# Mutational analysis of an antibody Fv against a Paenibacillus DUF1858 protein

Target, a DUF1858 domain-containing protein from Paenibacillus (possibly a single domain of it): MNKTLDLTKTVFDLCATDPEIIRIMQSLGFEQIANPVLLNTAGRIMTIPRGAKARGIDMDVIMDTFEREGYHVIGKEGNRNE

Starting antibody Fv: VH: QVQLQESGPGLVKPSETLSLTCTVSGGSISNSDLLWGWIRQPPGKGLEWIGSINYKGDTLYNPSLKSRVTISVDTSKNQFSLKMNSMTAADTAVYYCARARDLYYDDYGRSTGGILDYWGQGTLVTVSS VL: QSALTQPPSVSGAPGQRVAISCTGSSASIDDGNLVHWYQQLPRTAPKLLIYGGSYRMSGVPDRFSGSQSGTSASLVITGLQPEDEADYFCQSIDLSTFAKVFGTGTKVTVL

Predicted starting complex, target first:
């Protein structure tokens, strides 16, 4: 019964498919992620690793939180900066 | 051709609320691909984005201004509005309304969103006792 | 939040080339966060000149060109004309705050 979090997808695509991601990301300090204007603009170019880097949030904290919520995290080692 | 026109008082007293309206003509404000924004420019200085609104009333604000800004939309009048509380001399500026494209793709499929493609002429707001 | 950094001024004689830099951070400029450029003639509203890093708006002369790489963008004016004397602003989205952020502005003076 594992849900999948694909870190290569945009925030828009992730939240459109699984709205629970919104709640979890808000608990991690992404307070405006549910904003429809934001989702339709920045959210269409943003990925979770890119947003974490921009805000200085440790990706290990994000991945651990989603794993505790029952997600199987994929796509986490895509770039040399991440 | 879309045109935007700002209207409202040009003089505001300190601590009072600025209220401006932007009237859109030559096009409908009710378009799911568009945002409607407010930008300001103190005399002789640069541009500062204040916030944006879609036709459904969803807003996004500049974090530095969020606590005192409210943007609203009236689709029946083809208008959107700005209220800014607690005005000070530092808020003296030319205020512009503008249309933003929510989503625009280039030939390579990259998003070019955040474009402010039509601007009003601007209205000077002076904060003076 | 943070403004994009531009030189305060550049100048050139008619016919010369000027370049305007726009420097951000990884949160404000990268390959997927594209830069737009606005021209503000004296006592007028800004006008969109270049969008998406390099695409000219309809009616903009081809002597205006834009490019971007890394965390920086550039607007180049070749064949500088007296009517090009204006303020120029770059703009992107700051992905840490989701604000539209403008550059500090560059005054182009034609000598």
């Amino acid at each position: 019964m594992n849900k999948t979090l694909d870190l290569t997808k945009t925030v828009f695509d992730l939240c459109a498919t699984d709205p629970e991601i919104i709640r979890i990301m808000q608990s991690l300090g992404f307070e405006q992620i549910a904003n429809p204007v934001l989702l339709n603009t920045a959210g269409r170019i943003m990925t979770i690793p890119r947003g974490a880097k921009a805000r200085g949030i440790d990706m290990d904290v994000i991945m651990d939180t989603f794993e505790r919520e029952g997600y199987h995290v994929i796509g986490k080692e895509g770039n040399r900066n991440e | 051709q879309v045109q935007l026109q700002e209207s409202g008082p040009g003089l505001v007293k300190p601590s009072e609320t600025l209220s401006l309206t932007c009237t859109v003509s030559g096009g409908s404000i009710s378009n799911s691909d568009l945002l409607w924004g407010w930008i300001r420019q103190p005399p002789g200085k640069g541009l500062e984005w204040i916030g944006s609104i879609n036709y459904k009333g969803d807003t996004l604000y500049n974090p530095s201004l969020k606590s005192r800004v409210t943007i609203s939309v009236d689709t029946s009048k083809n208008q959107f509005s700005l209220k800014m509380n607690s005005m000070t001399a530092a808020d003296t500026a030319v205020y512009y309304c503008a249309r933003a494209r929510d989503l625009y793709y280039d030939d390579y499929g990259r998003s070019t969103g955040g474009i402010l493609d039509y601007w009003g002429q601007g209205t000077l707001v002076t904060v003076s006792s | 939040q943070s403004a994009l950094t531009q030189p305060p001024s550049v100048s050139g004689a008619p016919g010369q080339r000027v370049a305007i830099s726009c420097t951000g951070s990884s949160a404000s400029i990268d390959d997927g966060n594209l830069v737009h450029w606005y021209q503000q003639l004296p006592r007028t509203a800004p006008k969109l000149l270049i969008y998406g890093g390099s695409y000219r708006m309809s009616g903009v002369p081809d002597r205006f060109s834009g490019s971007q790489s890394g965390t920086s963008a550039s607007l180049v004016i070749t064949g500088l004309q007296p009517e090009d004397e204006a303020d120029y602003f770059c703009q992107s989205i700051d992905l840490s705050t989701f604000a539209k952020v403008f550059g500090t502005g560059t005054k182009v003076t034609v000598l």

The modelled site was mostly helical. It combined a nonpolar patch (Pro36, Val37, Leu38, Ala42, Ile45 and the loop residue Met46) with the basic side chains of Arg44, Arg50 and Arg55. Binder residues carry the prefix H: or L: for the heavy or light chain, and target residues carry none. Numbering is sequential along each chain and follows no antibody scheme.

In the starting design, H:Leu35 and H:Leu60 lay against Val37, H:Asp58 against Pro36, H:Asp102 against Asn40 and H:Leu103 against Arg44. L:Asn33 met Ile45, L:Leu95 met Met46, and L:Phe98 covered Leu38, Ala42 and Met46. L:Asp30 formed a salt bridge with Arg50, and backbone hydrogen bonds joined H:Thr59 to Asn35 and L:Ser96 to Arg55.

All structures and binding effects were computed, and no antibody was made or assayed. Each variant was built from and compared with the baseline, the best design up to that point.

## 1. L:N33E

With L:N33E in place, the baseline was predicted to remain the better binder. L:Asn33, in CDR-L1, had rested against Ile45, and the variant could not be placed reliably on the target. A charge beside this nonpolar side chain may have been costly, since a carboxylate gives up water reluctantly.

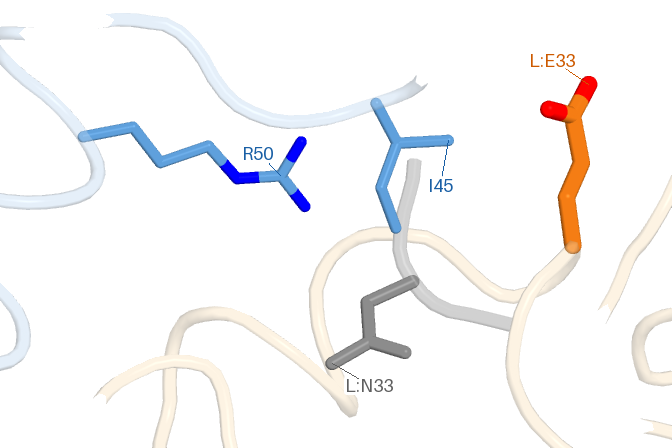
L:N33E laid onto the baseline pose near Ile45 and Arg50, with the old side chain in gray, the new one in orange and target residues in blue. The close-ups each come from a single predicted structure, whose polar contacts are dashed; the text counts only contacts that most of the models share.

## 2. L:N33I

For the L:N33I variant, predicted affinity declined sharply. Isoleucine is in principle a good partner for Ile45, yet no dependable binding mode emerged. As both a charged and a nonpolar replacement lost ground, the position probably suited the compact, neutral amide of asparagine.

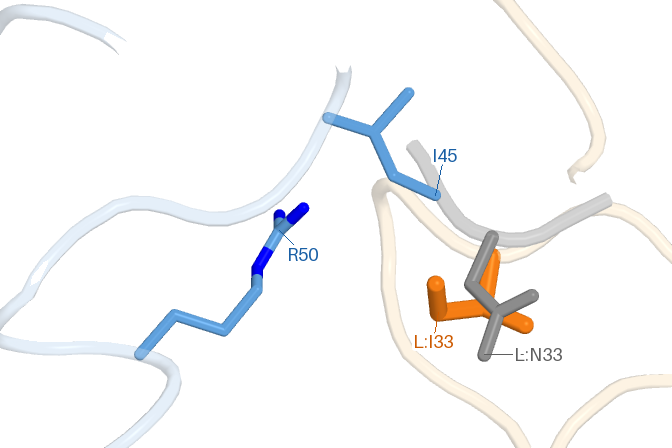
L:N33I with target Ile45 and Arg50.

## 3. L:L95T

When L:L95T was introduced, modelled binding fell steeply. L:Leu95 in CDR-L3 had made a hydrophobic contact with Met46, which the shorter, more polar threonine would be less able to supply. This remained an inference, because the variant's position on the target was uncertain.

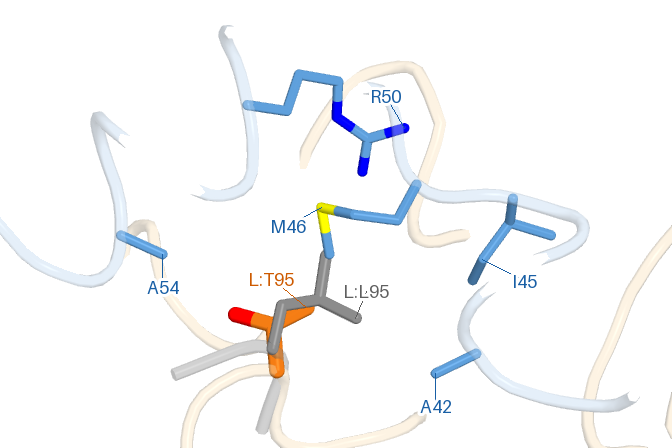
L:L95T with target Ala42, Ile45, Met46, Arg50 and Ala54.

## 4. L:S96D

With L:S96D, the Fv was expected to bind far less avidly. L:Ser96 in CDR-L3 had formed a backbone hydrogen bond to Arg55, and the variant gave no trustworthy complex. Any attraction between aspartate and that arginine was apparently outweighed, perhaps by a poor fit where the loop approached the target.

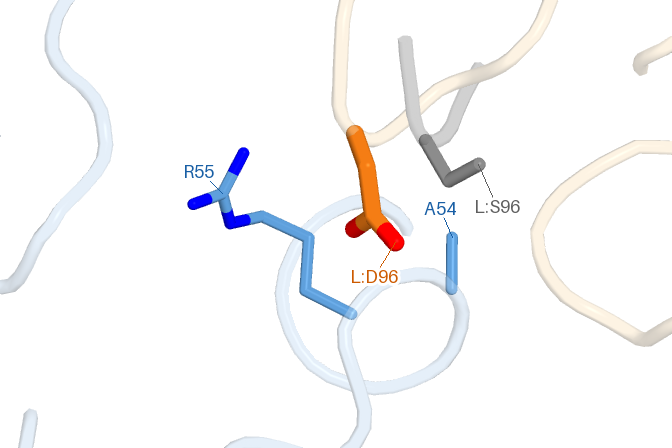
L:S96D with target Ala54 and Arg55.

## 5. L:S96P

L:S96P seemed to diminish predicted affinity, though less severely than aspartate had. Proline restricts the main chain and may have disturbed the geometry behind the hydrogen bond to Arg55. The model was too uncertain to confirm this.

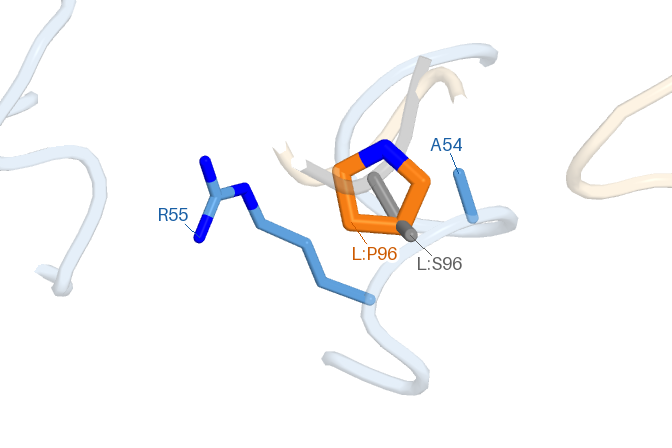
L:S96P with target Ala54 and Arg55.

## 6. H:D58T + L:F98G

In terms of computed binding, H:D58T + L:F98G made the Fv far inferior to the baseline. H:Asp58 in CDR-H2 had touched Pro36, while L:Phe98 in CDR-L3 had spanned Leu38, Ala42 and Met46. The variant had no well-defined placement. Stripping an aromatic ring from the nonpolar patch was a plausible cause, but the two mutations were not separated.

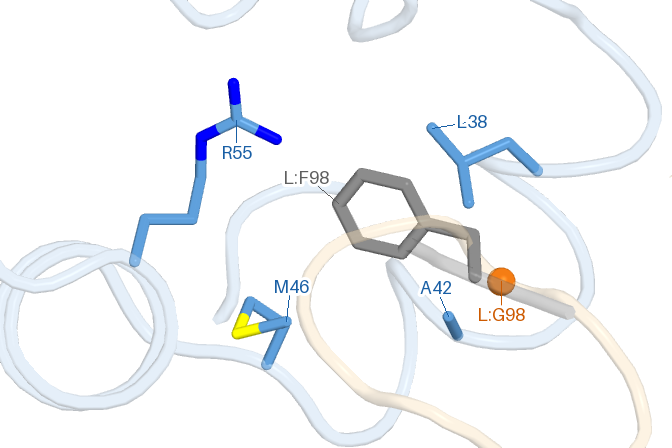
L:F98G laid onto the baseline pose, with target Leu38, Ala42, Met46 and Arg55.

## 7. H:R101E

Once H:R101E was made, the baseline was predicted to be outperformed, and the mutation was carried forward. Neither arginine nor glutamate at this CDR-H3 position contacted the target consistently. Elsewhere, L:Ile93 gained a contact with Ile45 and L:Phe98 gained one with Arg55. The benefit was presumably indirect, through a shift in the loops or a better charge match to the arginine-rich site.

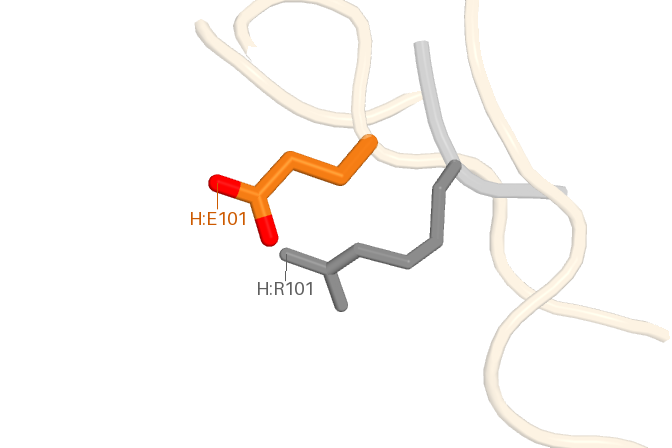
H:R101E, with no target residue near enough to be drawn.

## 8. L:F98N

For the L:F98N variant, computed affinity dropped far below the new baseline. The phenyl ring had contacted Leu38, Ala42, Met46 and Arg55, and without it the Fv found no reliable docking position. A small polar amide probably could not replace the broad hydrophobic surface of the ring.

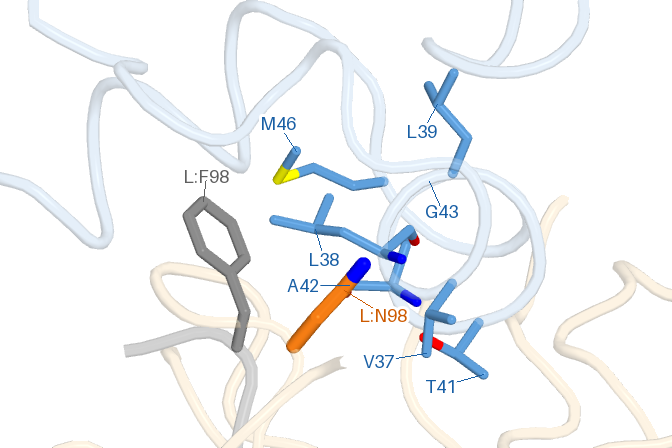
L:F98N laid onto the baseline pose, with target residues including Leu38, Ala42 and Met46.

## 9. H:D58W + L:I93Y

When H:D58W + L:I93Y was introduced, predicted binding declined greatly. H:Trp58 kept the contact with Pro36 and also reached Asn35. In CDR-L3, L:Tyr93 met Thr41, Ala42 and Ile45, just as isoleucine had. The contacts therefore did not explain the loss, although either bulky ring could have fitted poorly.

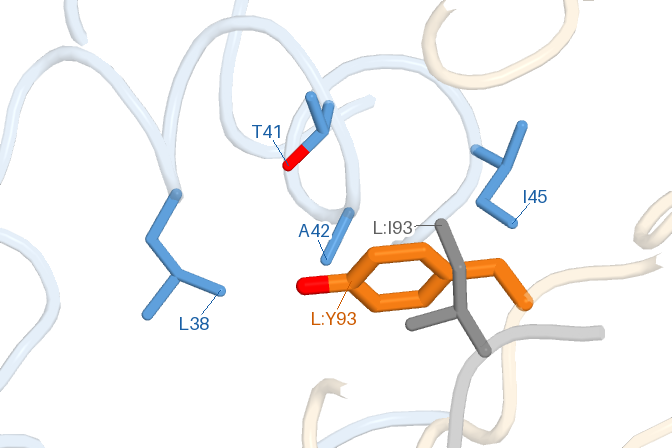
L:I93Y with target Leu38, Thr41, Ala42 and Ile45.

## 10. H:D58Y + H:G113N

With H:D58Y + H:G113N, the Fv was modelled as binding much less avidly. H:Tyr58 stayed against Pro36. In CDR-H3, H:Gly113 had only grazed Thr41 and Ile45, whereas asparagine hydrogen-bonded to the backbone of Asn40 and Thr41 and pressed against Thr41 and Arg44. Meanwhile, H:Ser111 lost its contact with Arg44 and L:Phe98 lost Ala42. The new hydrogen bonds may not have repaid the disturbed packing, but neither mutation could be blamed alone.

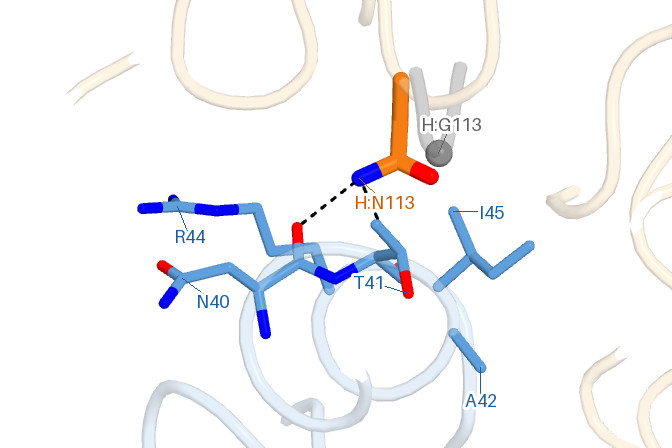
H:G113N with target Asn40, Thr41, Ala42, Arg44 and Ile45.

## 11. H:N54D

H:N54D appeared to weaken predicted affinity severely. H:Asn54 in CDR-H2 had lain against Val37, and the variant's binding mode was unresolved. Because aspartate has almost the same shape as asparagine, the likely cause was the new charge beside a nonpolar residue or the loss of a hydrogen-bond donor.

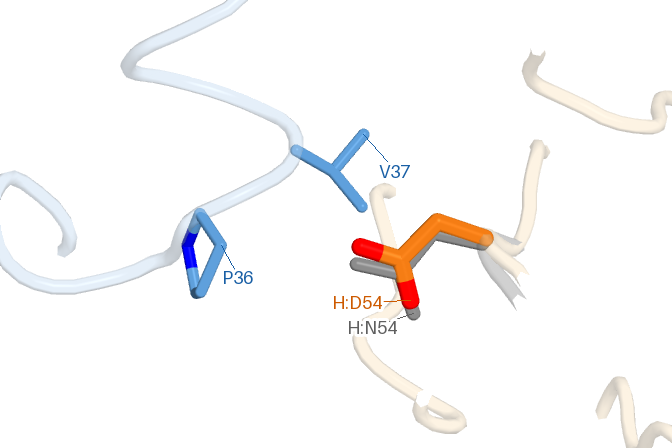
H:N54D laid onto the baseline pose, with target Pro36 and Val37.

## 12. H:L103K + H:G113N

In predicted binding, H:L103K + H:G113N left the Fv about on par with the baseline, and the pair was not kept. H:Leu103 in CDR-H3 had only brushed Arg44 in this baseline, and lysine made no lasting contact. H:Asn113 again bonded to the backbone of Asn40 and Thr41, this time lying against Thr41 and Ile45. Arg44 gained a contact with H:Tyr104 and lost the one with H:Ser111.

As variant 10 also carried H:G113N, its large loss may have come from H:D58Y. Compensation by H:L103K here could not be excluded, however.

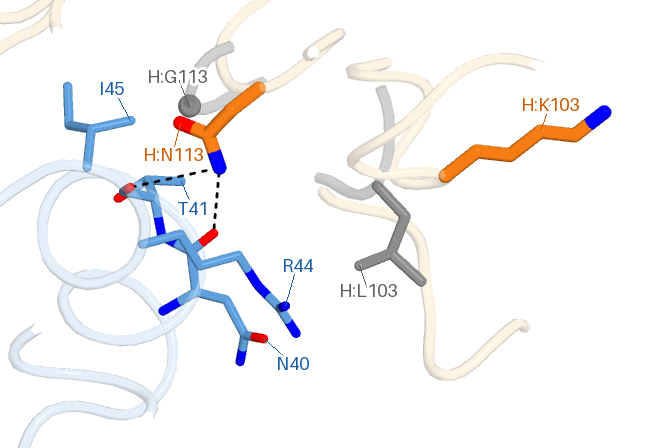
H:L103K + H:G113N with target Asn40, Thr41, Arg44 and Ile45.

## 13. H:I115V

With H:I115V in place, the variant was predicted to outperform the baseline, which it then replaced. This CDR-H3 position had no persistent target contact before or after, so the contacts offered no explanation. The slightly smaller side chain may have helped the loop settle.

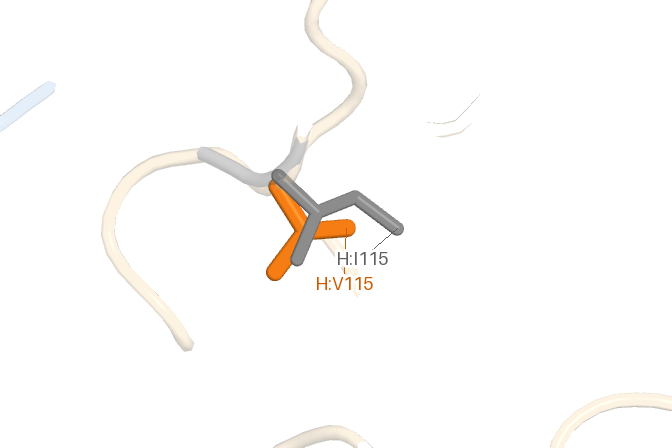
H:I115V, with no target residue within drawing range.

## 14. H:D58N + L:F98N

For the H:D58N + L:F98N variant, modelled affinity fell sharply. The original residues had contacted Pro36 and the patch around Leu38 and Met46, respectively, and the variant yielded no credible complex. L:F98N alone had already caused a large loss, so little could be learned about H:D58N.

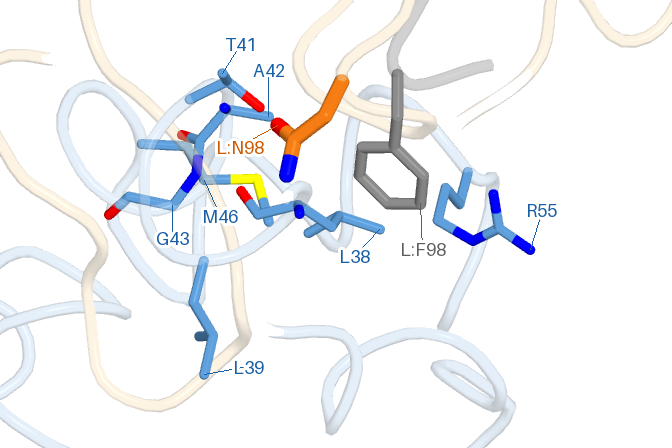
L:F98N laid onto the baseline pose, with target residues including Leu38, Ala42, Met46 and Arg55.

## 15. L:F98N

When L:F98N was introduced alone into the baseline carrying H:R101E + H:I115V, computed binding again declined steeply. The ring that had covered Leu38, Ala42, Met46 and Arg55 was gone, and the Fv could not be positioned with confidence. A large loss thus did not require H:D58N.

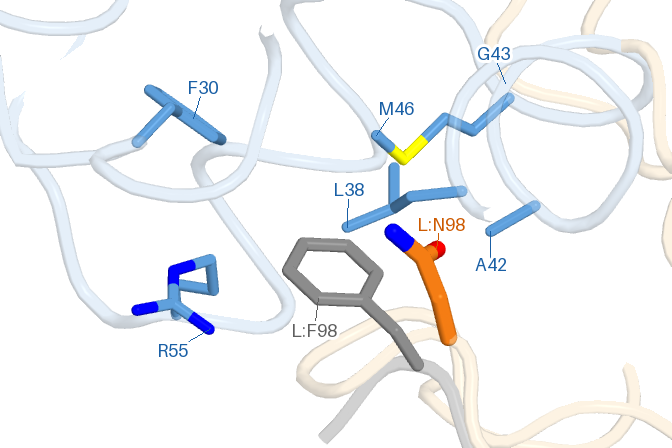
L:F98N laid onto the baseline pose, with target Phe30, Leu38, Ala42, Gly43, Met46 and Arg55.

## 16. H:Y104K + L:S96A

With H:Y104K + L:S96A, the Fv was expected to bind more avidly, and both mutations entered the baseline. L:Ala96 preserved serine's contact with Ala54 and its backbone hydrogen bond to Arg55. A small methyl group plausibly suited this spot, having neither the charge of aspartate nor the rigidity of proline.

In CDR-H3, H:Tyr104 had made only marginal contact with Arg44, and lysine placed a positive charge near that arginine, which is normally unfavorable. The contacts did not clearly account for the gain, and neither mutation was tested alone.

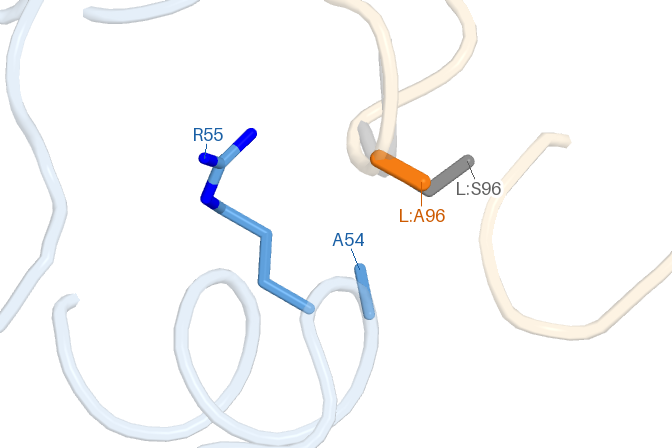
L:S96A with target Ala54 and Arg55.

## 17. L:F98N

L:F98N seemed to diminish predicted affinity greatly in the updated baseline as well. Phenylalanine had still engaged Leu38, Ala42, Met46 and Arg55, and asparagine again left the complex poorly defined. The gains elsewhere had apparently not relieved the dependence on this ring.

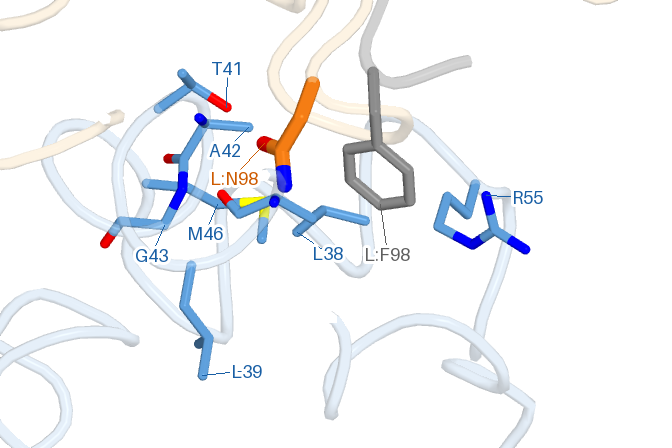
L:F98N laid onto the baseline pose, with target residues including Leu38, Thr41, Ala42, Met46 and Arg55.

## The final design and what the target favors

Best design overall: VH: QVQLQESGPGLVKPSETLSLTCTVSGGSISNSDLLWGWIRQPPGKGLEWIGSINYKGDTLYNPSLKSRVTISVDTSKNQFSLKMNSMTAADTAVYYCARAEDLKYDDYGRSTGGVLDYWGQGTLVTVSS VL: QSALTQPPSVSGAPGQRVAISCTGSSASIDDGNLVHWYQQLPRTAPKLLIYGGSYRMSGVPDRFSGSQSGTSASLVITGLQPEDEADYFCQSIDLATFAKVFGTGTKVTVL

This design carried H:R101E + H:Y104K + H:I115V + L:S96A. It was predicted to bind far better than the starting Fv, and its interface was modelled with confidence. H:Asp102, initially against Asn40, now formed a salt bridge with Arg44.

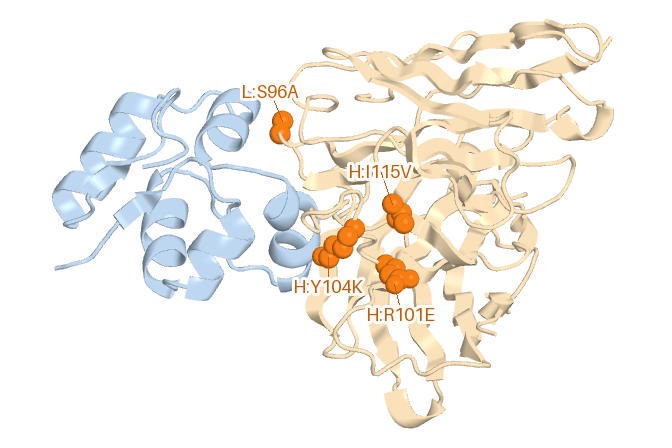
The final complex, with the target in pale blue, the binder in pale orange and the side chains changed from the start as orange spheres.

The predictions favored hydrophobic CDR-L3 side chains over the target's nonpolar patch. The best-supported need was for the aromatic L:Phe98 on Leu38, Ala42, Met46 and Arg55. It was accompanied by the aliphatic L:Leu95 on Ile45 and Met46, and L:Ile93 on Thr41, Ala42 and Ile45. Neutral amides were preferred at L:Asn33, beside Ile45, and at H:Asn54, which joined H:Leu35 and H:Leu60 around Val37. A small, uncharged residue such as L:Ala96 suited the approach to Ala54 and Arg55.

The acidic L:Asp30 and H:Asp102 paired with Arg50 and Arg44, although neither was varied. Two gains came from CDR-H3 positions without stable target contacts, where the models favored H:Glu101 and H:Val115.

The predictions argued against small or polar replacements for L:Phe98 and L:Leu95, and against acidic residues at L:33, L:96 and H:54, despite the site's positive charge. Isoleucine at L:33 and proline at L:96 were also disfavored. Large aromatic residues at H:58 and L:93 fared badly too, though that evidence came only from paired mutations.